User: The target is a Sel1 repeat family protein from the methanotrophic gill symbiont of Bathymodiolus platifrons.

Target sequence: MRAVDISLGEQGRAGVVQDTKEPWPLLRKAAEQGHASAQYNLGLMYANGQGIPQDYVMAHKYFNIAASSGVKKANKNRDSVATLMTASQIEKAQNLASEWMRTHAENQ

Starting minibinder: MTFEDVMLELEDFFVDNDDPSEEEVIKAIRKVMEQAKKDGKDLDTAVKHLEEVLKPNYLIDENDPEAIKKLKIILKALKEILKELQ

Backbone model:
């Protein structure tokens, strides 16, 4: 029973997203602040499932955002992940990227 | 300059350079690790931060043996840098 008791502690007690022991919150924070390189790298992490669960919708979203901010190589990565997605998934990712850009451009 | 600032510089480096030499990358990751030590960061945690940037940039095509080879060289150098600074 003792081997099971530790799994809730880190997730359940952490109201804080800025844990220095979790690398992706640092990258995520930079991406939310509009750093295009961070948005691109977050897209890569989602595409490959590196440190976070693989999610092509989120990868496509962040590649779109990064490309709109001048990271032209993100266009190639976005198109590459799109070959692995359904039309519905692509539409969802495009809507998420549009919502993100609208709300963050107005707040910056 | 902070560890976080140098990490962002590394991310910019990969965005600005599609095929950096291993020598250039090793120099950049050494700078990050040295800054982590200077800032009093846990160096094992700094290695994890670096891996999160390095691995995705080399594993875009997981079937590219040249990229995997470069990544292995870079990760070996990172472990050596960790030993040097501890």

Every structure and binding effect discussed here is computed, not measured.

What happens with E to T at position 52 and P to D at position 56, in the binder's third helix?

Expert: Both original residues touch target M45, and P56 also meets target L44 and Q50. The variant is predicted to bind worse. No reliable pose emerges, possibly because aspartate suits that largely hydrophobic patch poorly.

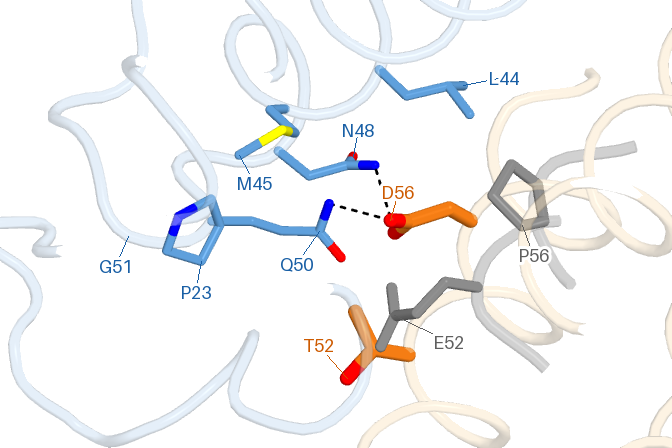
Mutations to T52 and D56 near target L44, M45 and Q50, with old side chains gray, new ones orange and target residues blue. Throughout, dashed lines are the polar contacts of just the one model drawn; some don't hold up in repeat predictions, and the text doesn't count them.

User: What about V to E at position 15, H to N at 49 and P to F at 56?

Expert: V15, in helix 1, rests against target S37, Y40 and V71, H49 against L26, and P56 against the L44 patch. Together these mutations are predicted to diminish binding. The placement is uncertain, though burying a charge at 15 could be costly.

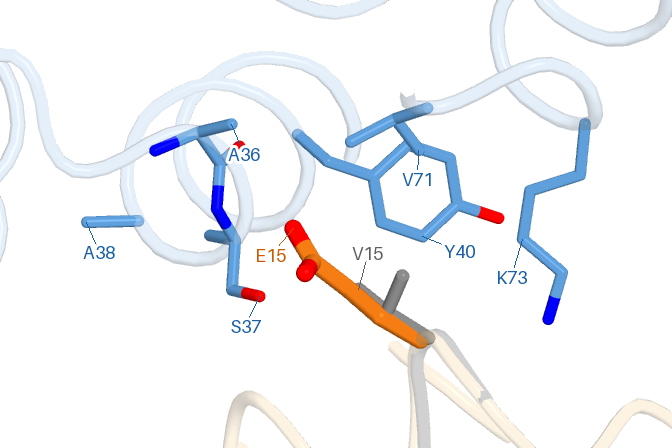
V to E at position 15, overlaid on the earlier pose, near target S37, Y40 and V71.

User: And L to V at position 8, D to N at 12 and K to R at 48?

Expert: L8 touches target H35, D12 hydrogen-bonds to target S37, and K48 has no steady partner. This variant is predicted to bind worse. It lacks a dependable pose, so the cause is unclear.

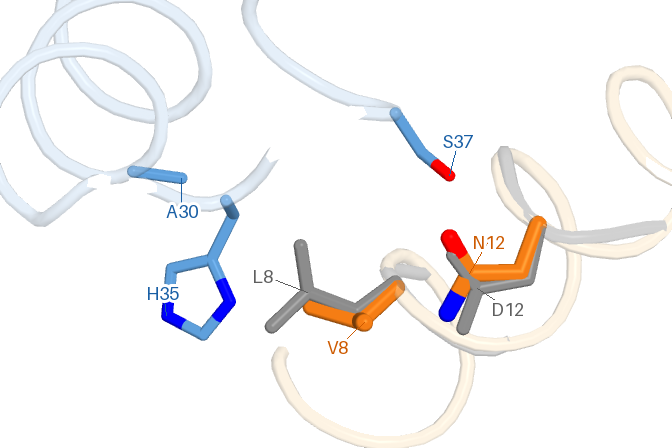
Mutations to V8 and N12, overlaid on the earlier pose, near target A30, H35 and S37.

User: How about E to W at position 11, F to W at 14 and N to Q at 17?

Expert: E11 grazes target L27, S37, A38 and N41. F14's backbone bonds to target K73, which loop residue N17 brushes. The combination is predicted to diminish binding. No clear pose forms; perhaps the tryptophans are too bulky.

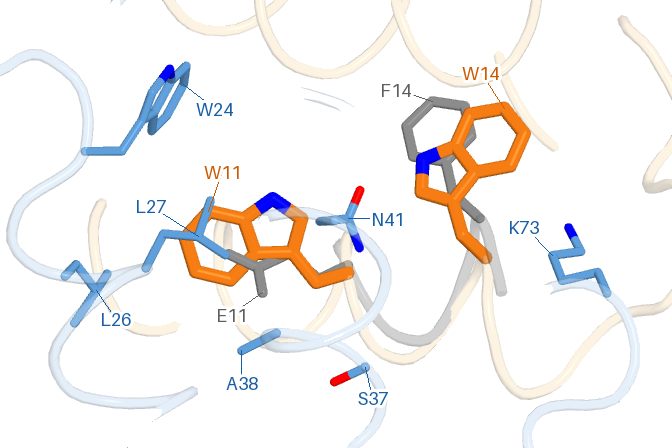
Mutations to W11 and W14, with target L27, S37, N41 and K73.

User: What does E to A at position 11 do?

Expert: It removes the glutamate skimming those same target residues, and is predicted to boost binding greatly. A11 only brushes target S37, while binder L8 gains target A30 and H49 loses target L26. The likely benefit is removing a long, charged side chain from a tight spot. This becomes the template, the design that further mutations build on.

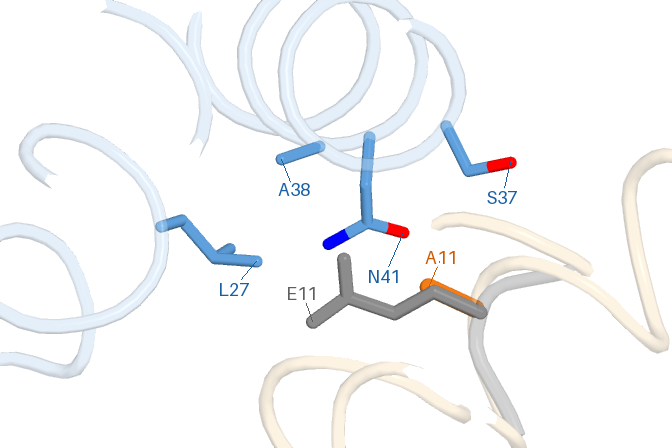
E to A at position 11, near target L27, S37, A38 and N41.

User: And F to Q at position 14?

Expert: F14 holds target K73 through its backbone. The variant is predicted to bind worse. That bond survives, so the contacts don't explain the loss.

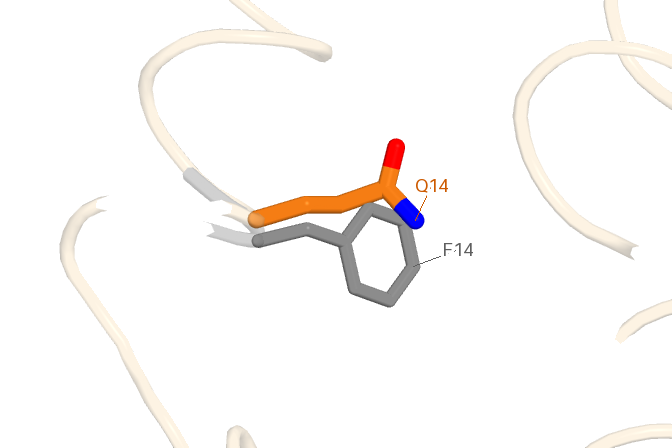
F to Q at position 14, with no target residue near enough to draw.

User: What about K to Y at position 55 and P to L at 56?

Expert: K55 lies against target Q50, and P56 against L44, M45 and Q50. The pair is predicted to diminish binding sharply. Y55 scarcely reaches Q50, L56 adds target W24, and the binder shifts. E52 gains a backbone bond to Q50, but N57 loses its hydrogen bond to target N41. The larger residues may push helix 3 out of place.

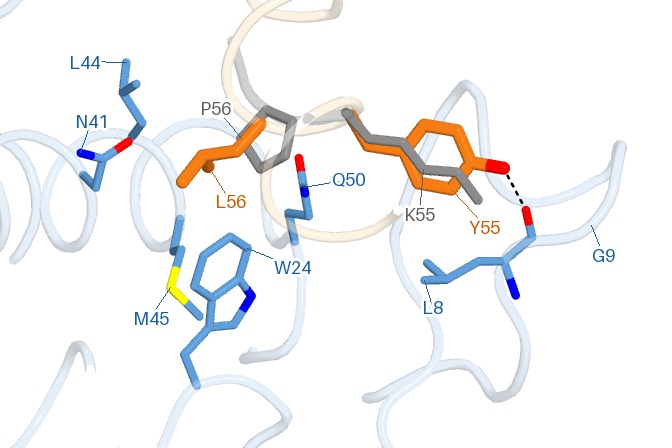
Mutations to Y55 and L56 near target W24, L44, M45 and Q50, with the old binder overlaid on the new pose.

User: And V to L at position 53 with P to K at 56?

Expert: V53 lightly touches target N41, and P56 covers the L44 patch. This variant is predicted to bind much worse. It finds no convincing pose, plausibly because lysine is too long and charged for that patch.

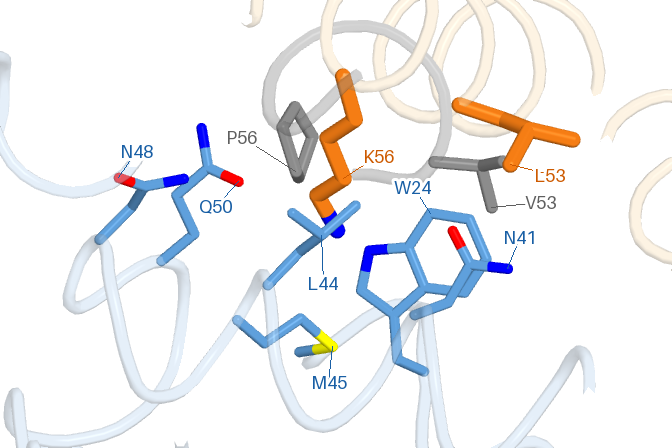
Mutations to L53 and K56, near target N41, L44 and M45.

User: What happens with D to T at position 12?

Expert: D12, in helix 1, hydrogen-bonds to target S37. The mutation is predicted to diminish binding greatly. T12 keeps the bond. Binder L8 loses target A30, while H49 regains target L26 and L59 bonds to target N48. These mixed changes don't account for so large a drop.

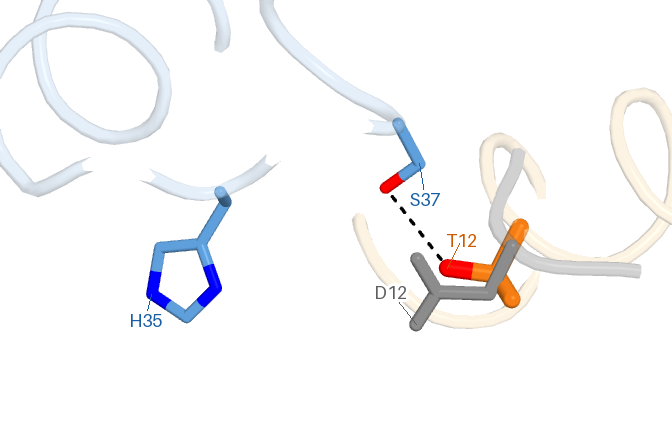
D to T at position 12, beside target H35 and S37.

User: How about D to N at position 12, N to F at 57 and L to Q at 59?

Expert: D12 and N57 hydrogen-bond to target S37 and N41 respectively, and loop residue L59 grazes target N48. The variant is predicted to bind far worse. Its pose is unresolved, but phenylalanine cannot form asparagine's side-chain hydrogen bonds, which may contribute.

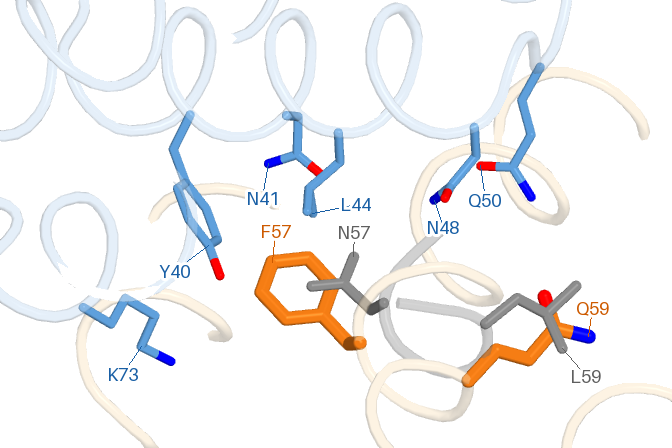
Mutations to F57 and Q59, near target N41, L44 and N48.

User: And T to D at position 45 with E to T at 52?

Expert: In helix 3, T45 has no lasting target contact, and E52 touches target P23 and M45. This pair is predicted to bind better and becomes the template. D45 stays unengaged, while T52 keeps both contacts and adds target W24 and a backbone bond to N41. Compact threonine may let the helix sit closer, although neither mutation is isolated. This also hints that D56 is the liability in the first variant.

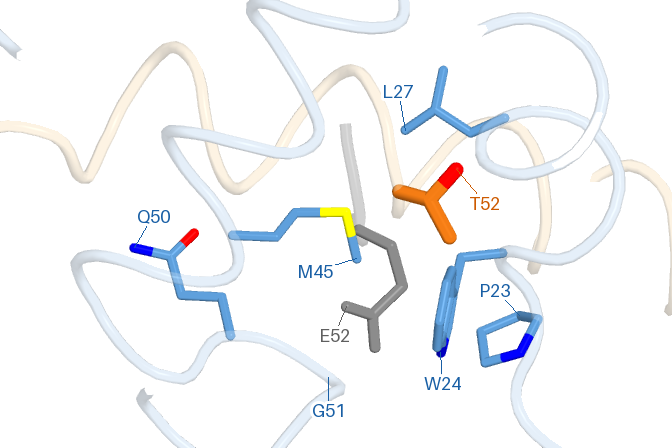
E to T at position 52, near target P23, W24 and M45.

User: What about A to S at position 11, D to A at 12 and I to S at 60?

Expert: A11 and D12 both engage target S37, and loop residue I60 leans on target L44. These mutations are predicted to diminish binding severely. S11 still touches S37, but A12 loses the hydrogen bond, and S60 leaves L44 and only skims target N48. Either the polar or the hydrophobic loss could matter.

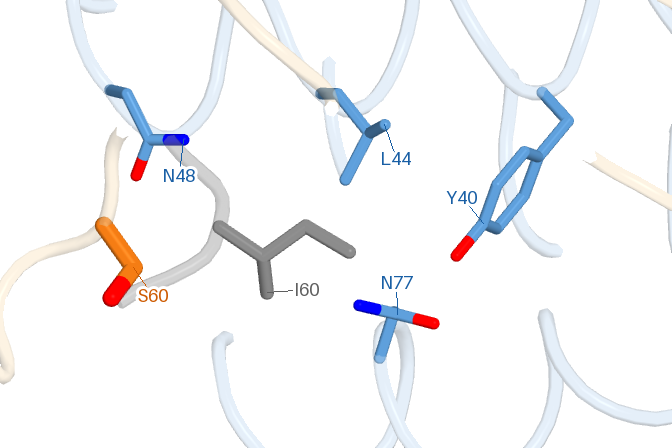
I to S at position 60, near target Y40, L44 and N48.

User: And A to V at position 11, H to A at 49 and P to A at 56?

Expert: A11 meets target S37, H49 meets L26, and P56 meets L44 and M45. The trio is predicted to boost binding and becomes the template. In a shifted pose, V11 adds target N41, A56 moves to Q50, and A49 nestles against target K21 and P23, bonding backbone to backbone with K21. Binder F3 and K41 reach target T20 and D12 bonds to H35, although T52 loses target W24, N41 and M45. Smaller side chains on helix 3 may permit the new fit, but no single mutation can be credited.

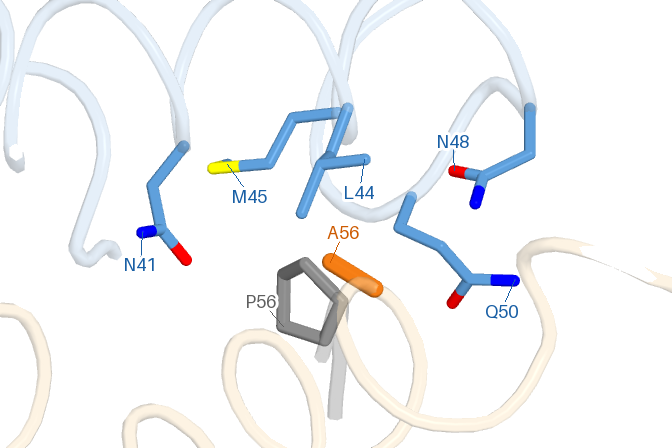
P to A at position 56, near target L44, M45 and Q50.

User: How about E to R at position 4 and A to L at 46?

Expert: E4, in helix 1, lies against target L26, and A46, in helix 3, brushes target T20. The variant is predicted to bind much worse. R4 bonds to target Q33 instead, and L46 has no stable partner. Contacts with target P23 and N48 appear, but binder F3, L8 and D12 lose target T20, L26 and H35 respectively, suggesting that helix 1 sits less well.

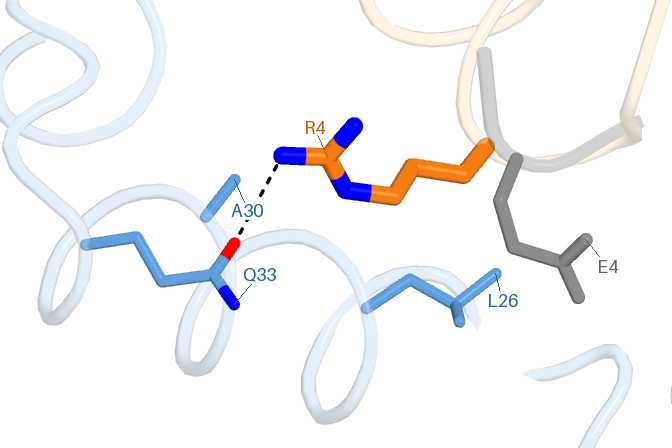
E to R at position 4, near target L26, A30 and Q33.

User: And E to L at position 4?

Expert: E4 again starts against target L26. Leucine is predicted to diminish binding. It keeps that contact, but binder M7 and L8 lose L26, and D12 loses target H35. Its branched side chain may displace its neighbours.

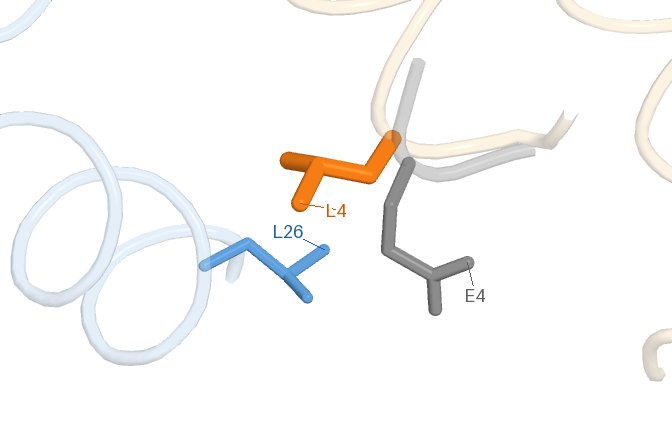
E to L at position 4, beside target L26.

User: What does V to M at position 11 do?

Expert: V11 fits against target S37 and N41. This variant is predicted to bind worse. M11 trades S37 for target L27, binder F3 and K41 leave target T20, and D12's bond to H35 disappears. As with glutamate, a long side chain seems to fit poorly here.

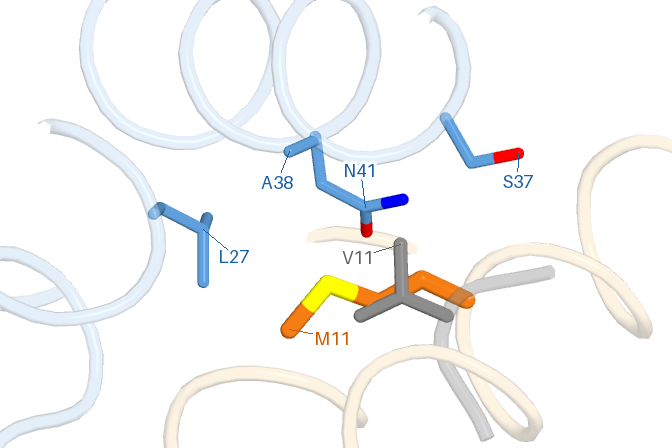
V to M at position 11, near target L27, S37 and N41.

User: And A to G at position 46?

Expert: A46 only just reaches target T20. The mutation is predicted to diminish binding greatly. G46 makes no steady contact. Despite gains at target P23, L27 and Q50, binder L8 loses target L26, and the bonds from D12 to target H35 and V15 to K73 vanish. Glycine may loosen the helix.

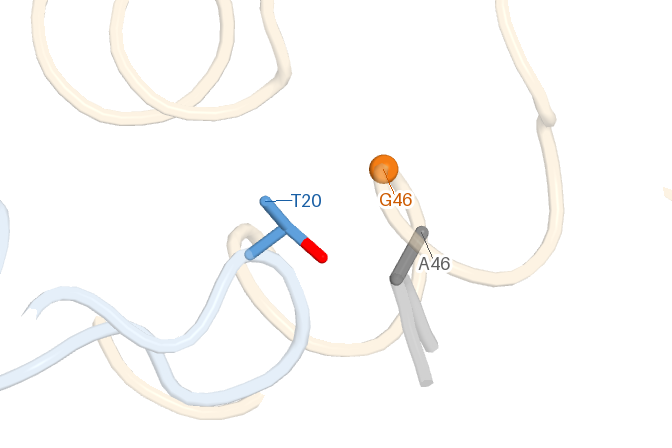
A to G at position 46, near target T20.

User: What about L to M at position 59?

Expert: This loop leucine skims target N48 and Q50. The variant is predicted to bind about as well, so the template stays. M59 makes a backbone bond to N48, and binder D45 no longer sits near the like-charged target D19, apparently without net benefit.

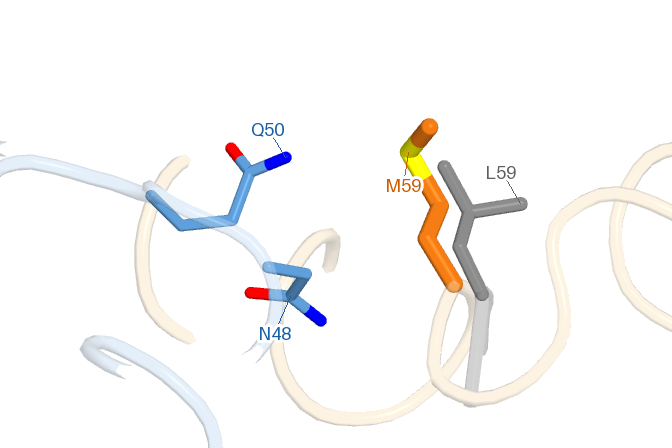
L to M at position 59, near target N48 and Q50.

User: Which design is best overall, and what does this target want?

Expert: The best carries V11, D45, A49, T52 and A56, and is predicted to bind far better than the start, with a confidently modelled interface.

Final sequence: MTFEDVMLELVDFFVDNDDPSEEEVIKAIRKVMEQAKKDGKDLDDAVKALETVLKANYLIDENDPEAIKKLKIILKALKEILKELQ

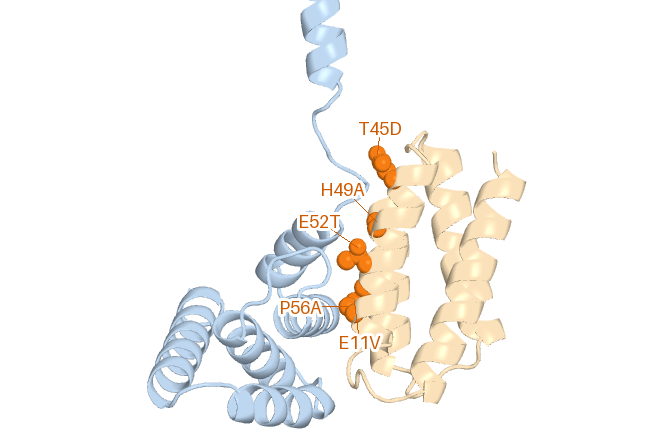
The final complex, with the target pale blue, the binder pale orange and side chains that differ from the start as orange spheres.

On binder helix 1, the predictions favor a small nonpolar residue at 11, facing target S37 and N41, and aspartate at 12, bonding to target H35 and S37. Hydrophobic M7 and L8 join E4 around target L26, while V15 covers target Y40 and V71. Phenylalanine is preferred to glutamine at 14. Binder D18 forms a salt bridge with target K73, though no variant tests it.

Along helix 3 and the following loop, they favor alanine at 46, compact residues at 49, 52 and 56 against target K21, P23 and Q50, asparagine at 57 for target N41, and a hydrophobic residue at 60 for target L44. Most of that evidence comes from combined mutations.

The predictions argue against long side chains at 11, replacing E4 or D12, glycine at 46, and bulky or charged residues at 56.